# Side-chain replacements in a minibinder against an OmpR/PhoB-type domain

The target was an OmpR/PhoB-type domain-containing protein from Alphaproteobacteria.

Target sequence: MLFYYSGTMLDGIKIFSSDSVWRQILSDFGATVPDSPDGADVNFDLLNIHLPASALDIKTAIQDVLDGDRLIIRNIFGHDIHLPAIQARIVIMLYKSGGMSGNDLRVALGYAPDATTHVVDTAIYQLRRTFGREFIQNNGGIYKIGKL

Starting binder sequence: MSEFYENMSEEELIEKLVEIMKRENPDKDEAYKIVKALYDILKKKLIAQGMDEDDIVDSIFGYLYYKLKEEIDEDKAFDILEELADRVVEADQ

Modelled complex:
Amino acid sequence: MLFYYSGTMLDGIKIFSSDSVWRQILSDFGATVPDSPDGADVNFDLLNIHLPASALDIKTAIQDVLDGDRLIIRNIFGHDIHLPAIQARIVIMLYKSGGMSGNDLRVALGYAPDATTHVVDTAIYQLRRTFGREFIQNNGGIYKIGKL
Amino acid sequence: MSEFYENMSEEELIEKLVEIMKRENPDKDEAYKIVKALYDILKKKLIAQGMDEDDIVDSIFGYLYYKLKEEIDEDKAFDILEELADRVVEADQ
């Protein structure tokens, strides 16, 4: 069986993985593999892909995430817009869920539940500063996408 | 600027800031003095850790937002911190 494959299949995509084997595979396909999910375009740990997996399966799963994220951003803002990775992830998760607590967001981003981290709070502050306080509403500890 | 606040620890300054911001009509000039002292402490720490100067303001006020929303209505904390951040930036120029 001959596979046509490209070492540039994932060029220009920042993909986090906590697994050393997956980090090597993603890097071999051309991805930038940061040491943390912070700043990544895709968190591979959340895709639940296990070996054996074809290169096509890997590409398709990553592309499905990227295509869905772009559509959601466009639906929220009315046009394509670039956001810092954590901010983009939060906006997308809030849109899909209809609301999440700060703790839910931190866990979904891949941070330990018991970690004392303010990554989510800083991102919420930055989003509110960029788009106005009402862009992110807090109702009883549940964040939601609001008004632009 | 109050010299009293410049001698206080980060934890003490946050406690004082929370006390002031819990009032129905917080004294924004006193809050500014406390936030400026916090800013000066935290800026030195972040520069020593190698943070890009362009990221310092948002990082500090994101951190203060995190600390305050545990005790104070989050919308109120945002509104006050946004105003104070503008004052700190103006004073740095």

All structures and effects on binding described here were predicted by computation rather than measured.

## The contact face of binder helices 4 and 5

The first mutant combined G62P, K69M and E74A, and predicted affinity fell sharply. In the starting binder, Lys69 formed a salt bridge with target Asp121, while Glu74 hydrogen-bonded to target Asn138 and Tyr143. The mutant could not be placed reliably on the target. Losing these polar groups may have contributed, as may putting proline within helix 4.

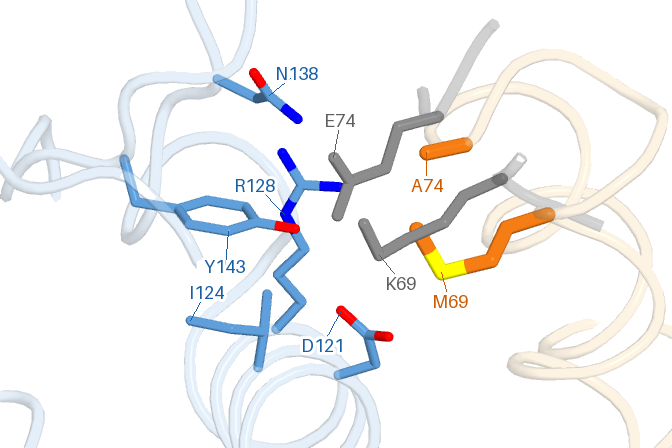
E74A and K69M near target Asp121, Ile124, Arg128, Asn138 and Tyr143, with old side chains gray, new ones orange and target residues blue. The close-ups each come from a single predicted structure, whose polar contacts are dashed; the text goes by what most predictions agree on, which may be fewer bonds.

With Y66L, D75S and E82S, predicted binding was much weaker than at the start. Binder Tyr66 had rested against target His118 and Asp121, Asp75 had paired with target Arg128, and Glu82 had only grazed the target. No dependable complex emerged, possibly because an aromatic ring and two charges facing an arginine-rich surface disappeared together.

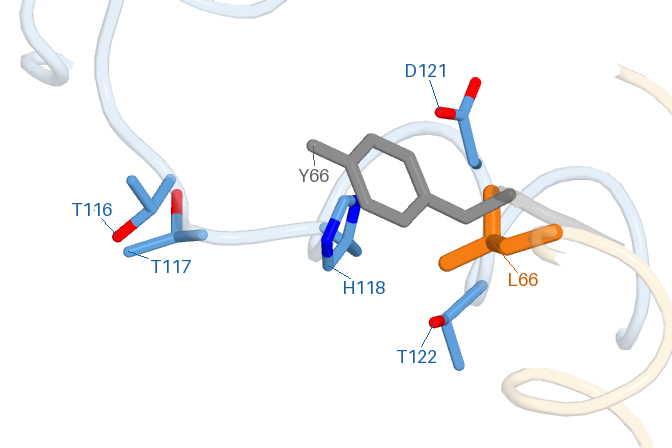
Y66L beside target Thr116, Thr117, His118, Asp121 and Thr122.

The replacements F61Y, Y65R and D75E were predicted to impair binding severely. Binder Phe61 and Tyr65 had both lain against target Tyr125, with Tyr65 also hydrogen-bonding to target Arg128. An arginine at position 65 might repel Arg128, although the new arrangement was too uncertain to show this.

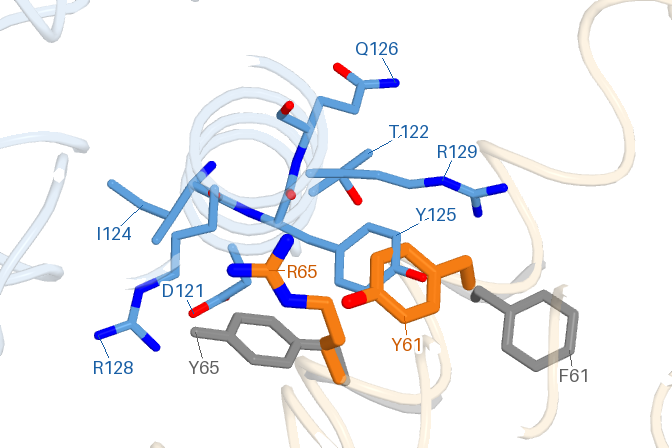
Y65R and F61Y, laid onto the earlier design's pose, with target Asp121, Tyr125, Arg128 and Arg129.

Predicted affinity decreased greatly with Y65E, F78W and A85V. Binder Phe78 had nestled among target Tyr125, Arg128, Arg129 and Arg133, whereas Ala85 had made only marginal contact. The mutant had no reliable binding geometry. Tryptophan may have been too bulky, and glutamate offered no ring to replace that of binder Tyr65.

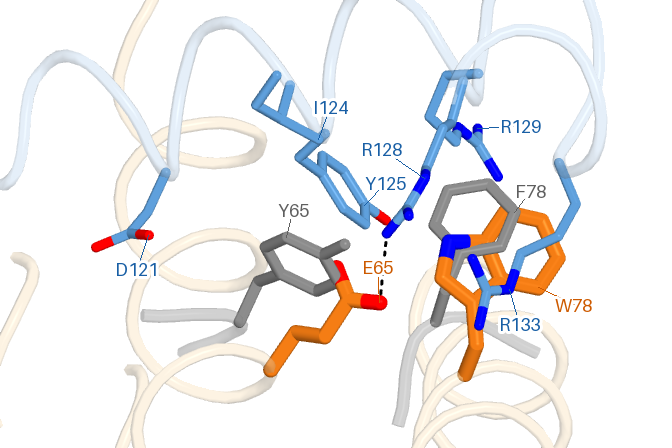
F78W and Y65E among target Asp121, Ile124, Tyr125, Arg128, Arg129 and Arg133.

A mutant carrying Y65V, E74Y and D75W had far weaker predicted binding. Large aromatic groups replaced the binder carboxylates that had engaged target Asn138, Tyr143 and Arg128, while valine shortened the side chain facing target Tyr125. Crowding and lost polar bonds were plausible causes, but the new contacts could not be assigned.

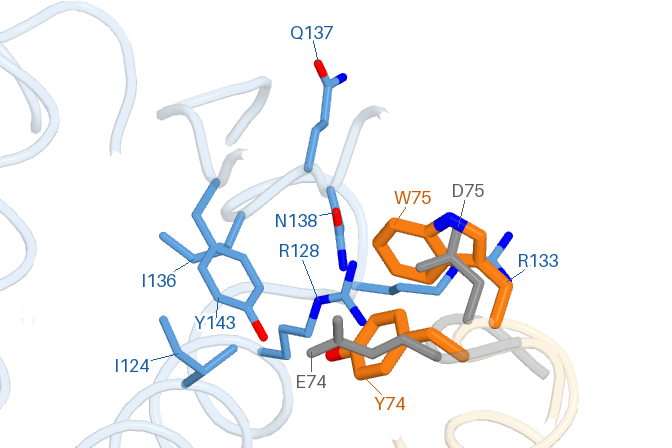
E74Y and D75W, superimposed on the earlier design's pose, near target Arg128, Arg133, Asn138 and Tyr143.

When D58E, Y66F and K69F were combined, predicted affinity fell steeply. Binder Asp58 and Lys69 had formed salt bridges with target Arg129 and Asp121, respectively. K69F was the most drastic change chemically, since it removed a complementary charge, but the placement was uncertain and the two conservative replacements could not be excluded as causes.

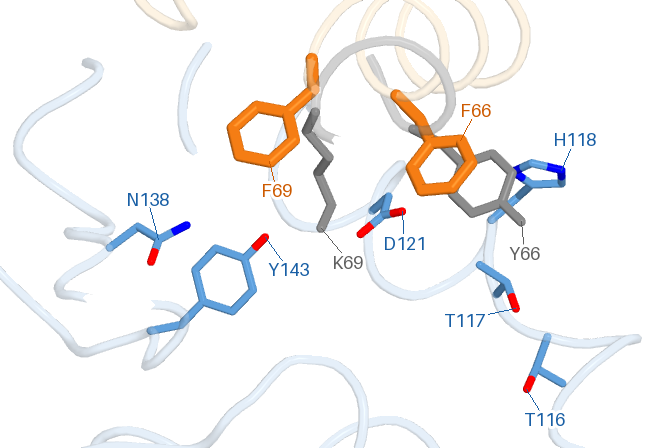
Y66F and K69F near target Thr117, His118, Asp121, Asn138 and Tyr143.

F61Y, Y66N and F78K together caused a large decrease in predicted affinity. The binder lost the rings that had met target His118 and the arginine cluster, and no convincing complex was found. Lysine at position 78 would probably be repelled by target Arg128, Arg129 and Arg133.

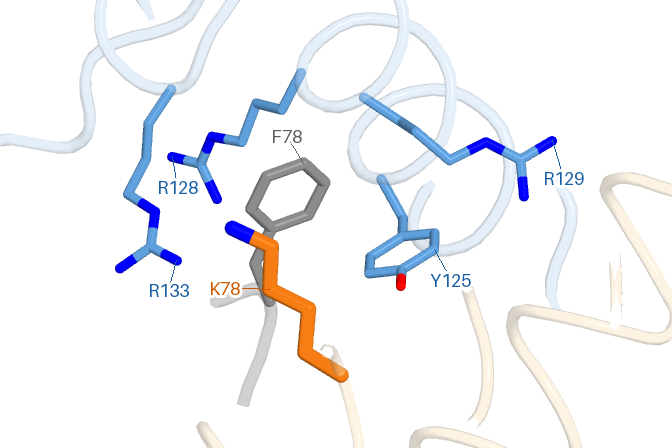
F78K beside target Tyr125, Arg128, Arg129 and Arg133.

## The interface rim and the target's arginine cluster

The single replacement D55Q left predicted affinity essentially unchanged. Neither aspartate nor glutamine at this helix 4 position kept any lasting contact with the target, which suggested that the charge was dispensable. The starting sequence remained the working design.

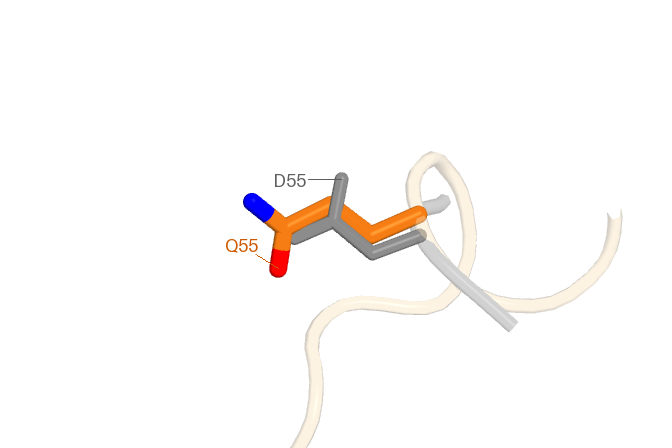
D55Q, with no target residue close enough to be drawn.

For G62D, Y66R and D79E, predicted binding was far weaker. Binder Gly62 had brushed target Thr122 and Tyr125, so there may have been little room for a side chain. The mutant also lost the Tyr66 ring and lengthened the acid that had paired with target Arg133. Its position on the target remained unresolved.

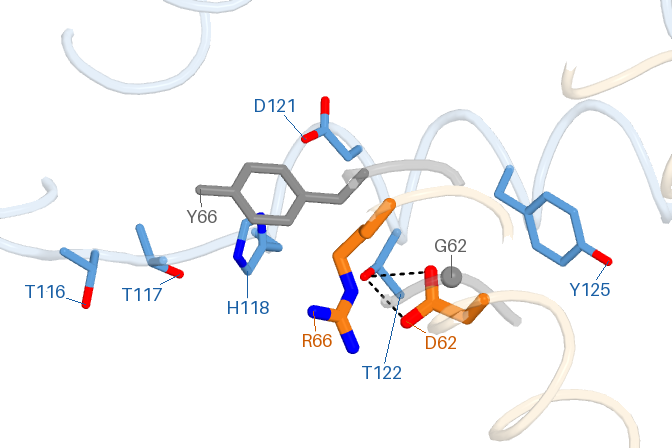
Y66R and G62D near target His118, Asp121, Thr122 and Tyr125.

On its own, D75A was predicted to impair binding greatly. Binder Asp75 had formed a salt bridge with target Arg128 and leaned against Arg133, and with alanine no trustworthy complex was obtained. In this sequence background, the interface apparently depended on the aspartate.

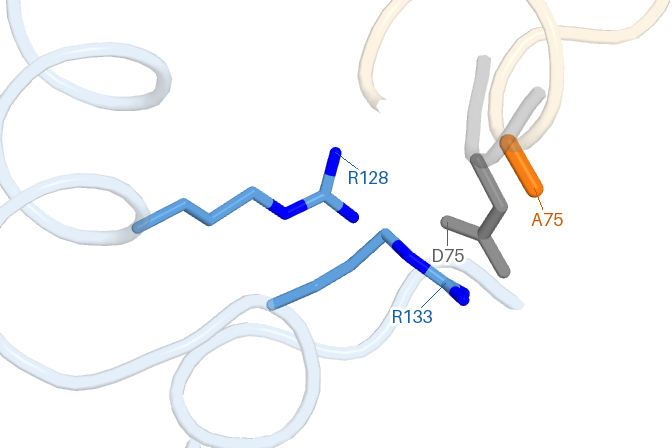
D75A beside target Arg128 and Arg133.

With V89E, predicted affinity rose. Binder Val89, in helix 5, had made no persistent contact, whereas glutamate reached target Arg129 and formed a salt bridge. A longer, negative side chain probably suited the edge of this positive patch. The mutant became the working design.

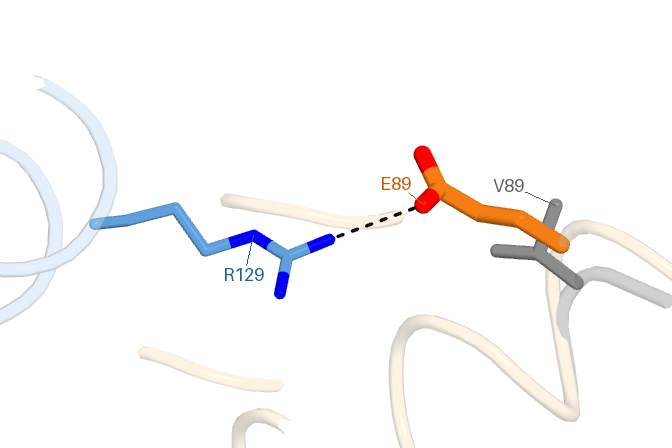
V89E beside target Arg129.

Adding Y65W, D79Q and D86Y made predicted binding much weaker. Binder Trp65 lay against target Asp121, Ile124, Tyr125 and Arg128 but lacked tyrosine's hydrogen bond to Arg128. Binder Asp79 and Asp86 had formed salt bridges with target Arg133 and Arg129, respectively, and their successors scarcely reached those arginines.

Elsewhere, binder Glu74 lost its hold on target Tyr143 and paired with Arg128, and binder Asp58 gained a salt bridge with target Arg129. These gains seemingly did not offset the losses, and the mutant was set aside.

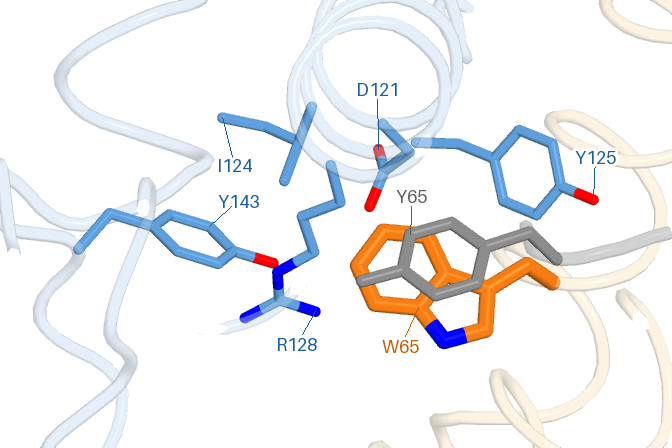
Y65W among target Asp121, Ile124, Tyr125, Arg128 and Tyr143.

## The target's His118 loop, Tyr125 helix and nearby strands

Predicted affinity increased when K36R, S59D and E74D were introduced. Binder position 36 stayed clear of the target with either side chain. Ser59 had lacked a regular partner, but Asp59 hydrogen-bonded to target His118. Like the glutamate before it, binder Asp74 hydrogen-bonded to target Asn138, but it exchanged the contacts with Tyr143 for a salt bridge with Arg128 and packing against Asn138.

Binder Asp58 also gained a hydrogen bond to target Gln126, and Asp75 a salt bridge with target Arg133. Either new aspartate could have helped, although no replacement was tested alone. All three joined V89E in the working design.

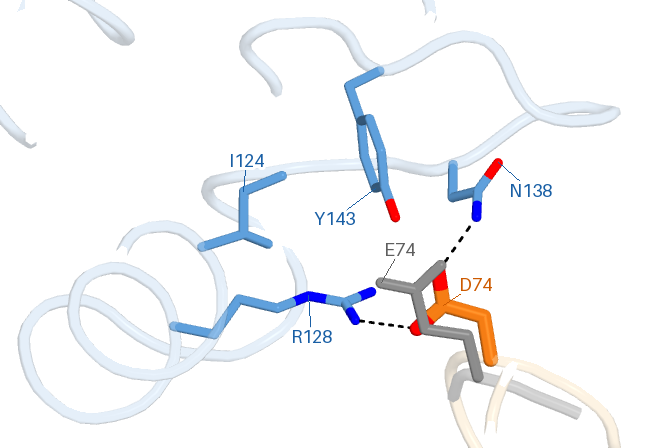
E74D near target Ile124, Arg128, Asn138 and Tyr143.

F61M, Y66H and L81F brought a large fall in predicted affinity. Binder Met61 still met target Tyr125, and His66 kept the contacts with target His118 and Asp121 while adding a hydrogen bond to the latter. Binder Phe81 made a backbone hydrogen bond with target Tyr125, which leucine had hardly touched. These local contacts did not explain the fall. Changes nearby may have mattered: binder Asp59 lost its hydrogen bond to target His118, and Asp58 switched from target Gln126 to Arg129.

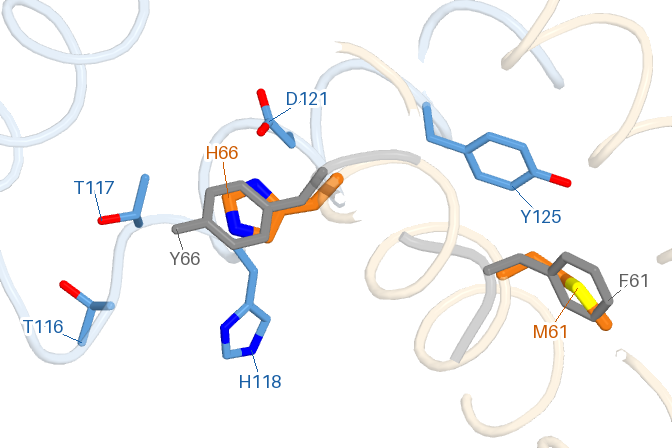
Y66H and F61M beside target Thr116, Thr117, His118, Asp121 and Tyr125.

After Y32F, predicted binding was about the same. Neither ring at this helix 3 position engaged the target consistently. The salt bridge between binder Glu89 and target Arg129 disappeared, suggesting that it was not essential in this background. The replacement was not retained.

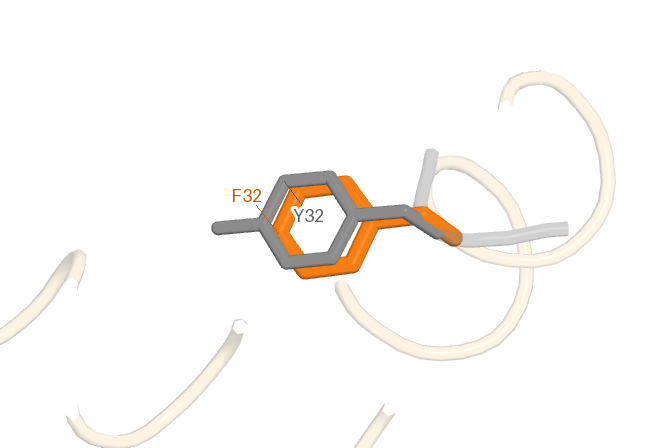
Y32F, with no target residue near enough to appear.

The combination of D58G, Y65I and D75A was predicted to improve binding. Binder Gly58 gave up aspartate's hydrogen bond to target Gln126 and only skimmed the surface. Ile65 stayed against target Tyr125 without tyrosine's contacts to Asp121 and Arg128. Ala75 rested on target Asn138, losing the salt bridges with Arg128 and Arg133 but also removing a negative charge close to target Glu134.

Binder Asp59, Tyr66 and Asp74 gained packing against target His118, Thr117 and Gly141, respectively. Meanwhile, Asp74 lost its salt bridge with target Arg128 and its packing against Asn138, and binder Lys69 lost its packing against target Asp121. Relieved repulsion and a resettled interface may have accounted for the improvement. Because D75A alone had greatly weakened predicted binding in the starting design, its effect apparently depended on the surrounding sequence. All three replacements were kept.

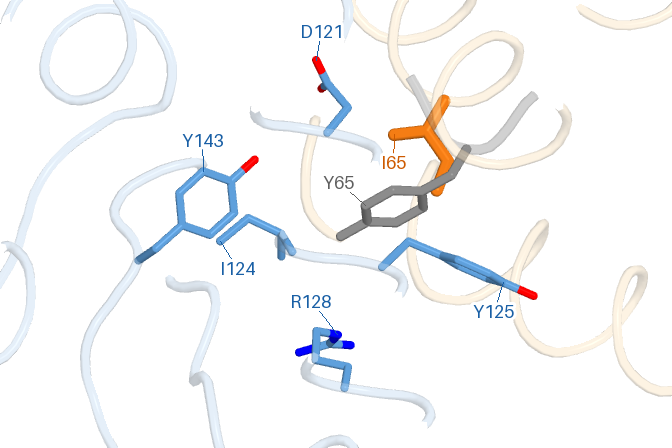
Y65I among target Asp121, Ile124, Tyr125, Arg128 and Tyr143.

## The interface as a whole

This last mutant was the best design overall. It carried K36R, D58G, S59D, Y65I, E74D, D75A and V89E, and its predicted binding was far stronger than that of the starting design, with a confidently modelled interface.

Final binder sequence: MSEFYENMSEEELIEKLVEIMKRENPDKDEAYKIVRALYDILKKKLIAQGMDEDDIVGDIFGYLIYKLKEEIDDAKAFDILEELADRVEEADQ

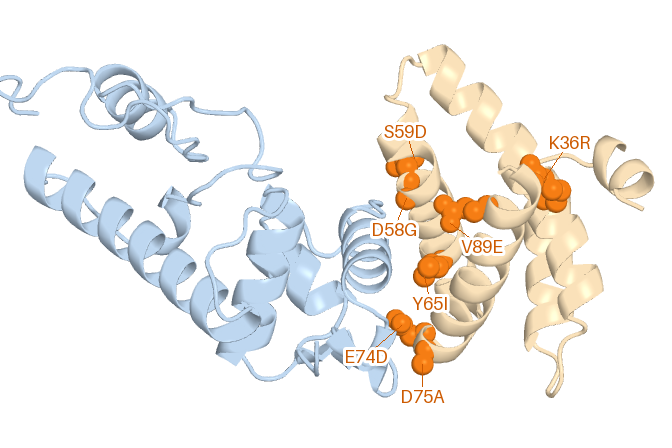
The whole final complex, with the target pale blue, the binder pale orange and side chains that differ from the start as orange spheres.

The predictions favored a nonpolar center around target Tyr125, supplied by binder Phe61, Ile65, Phe78 and Ala85, and position 65 did not have to be aromatic. At the target's His118 loop, they favored binder Tyr63 and Tyr66 alongside a hydrogen-bonding Asp59. Binder Lys69 complemented target Asp121, and an acid at position 74 hydrogen-bonded to target Asn138 and Tyr143. Along helix 5, they favored an acidic face, with binder Asp79, Glu82, Asp86 and Glu89 meeting target Arg128, Arg129 and Arg133.

The predictions argued against putting positive charge near those arginines, removing the acids at binder positions 79 and 86, or replacing Phe61, Gly62, Tyr66, Lys69 or Phe78, although each of these cautions came from mutants with several replacements. Alanine at position 75 was disfavored alone and accepted only when other parts of the interface had also changed.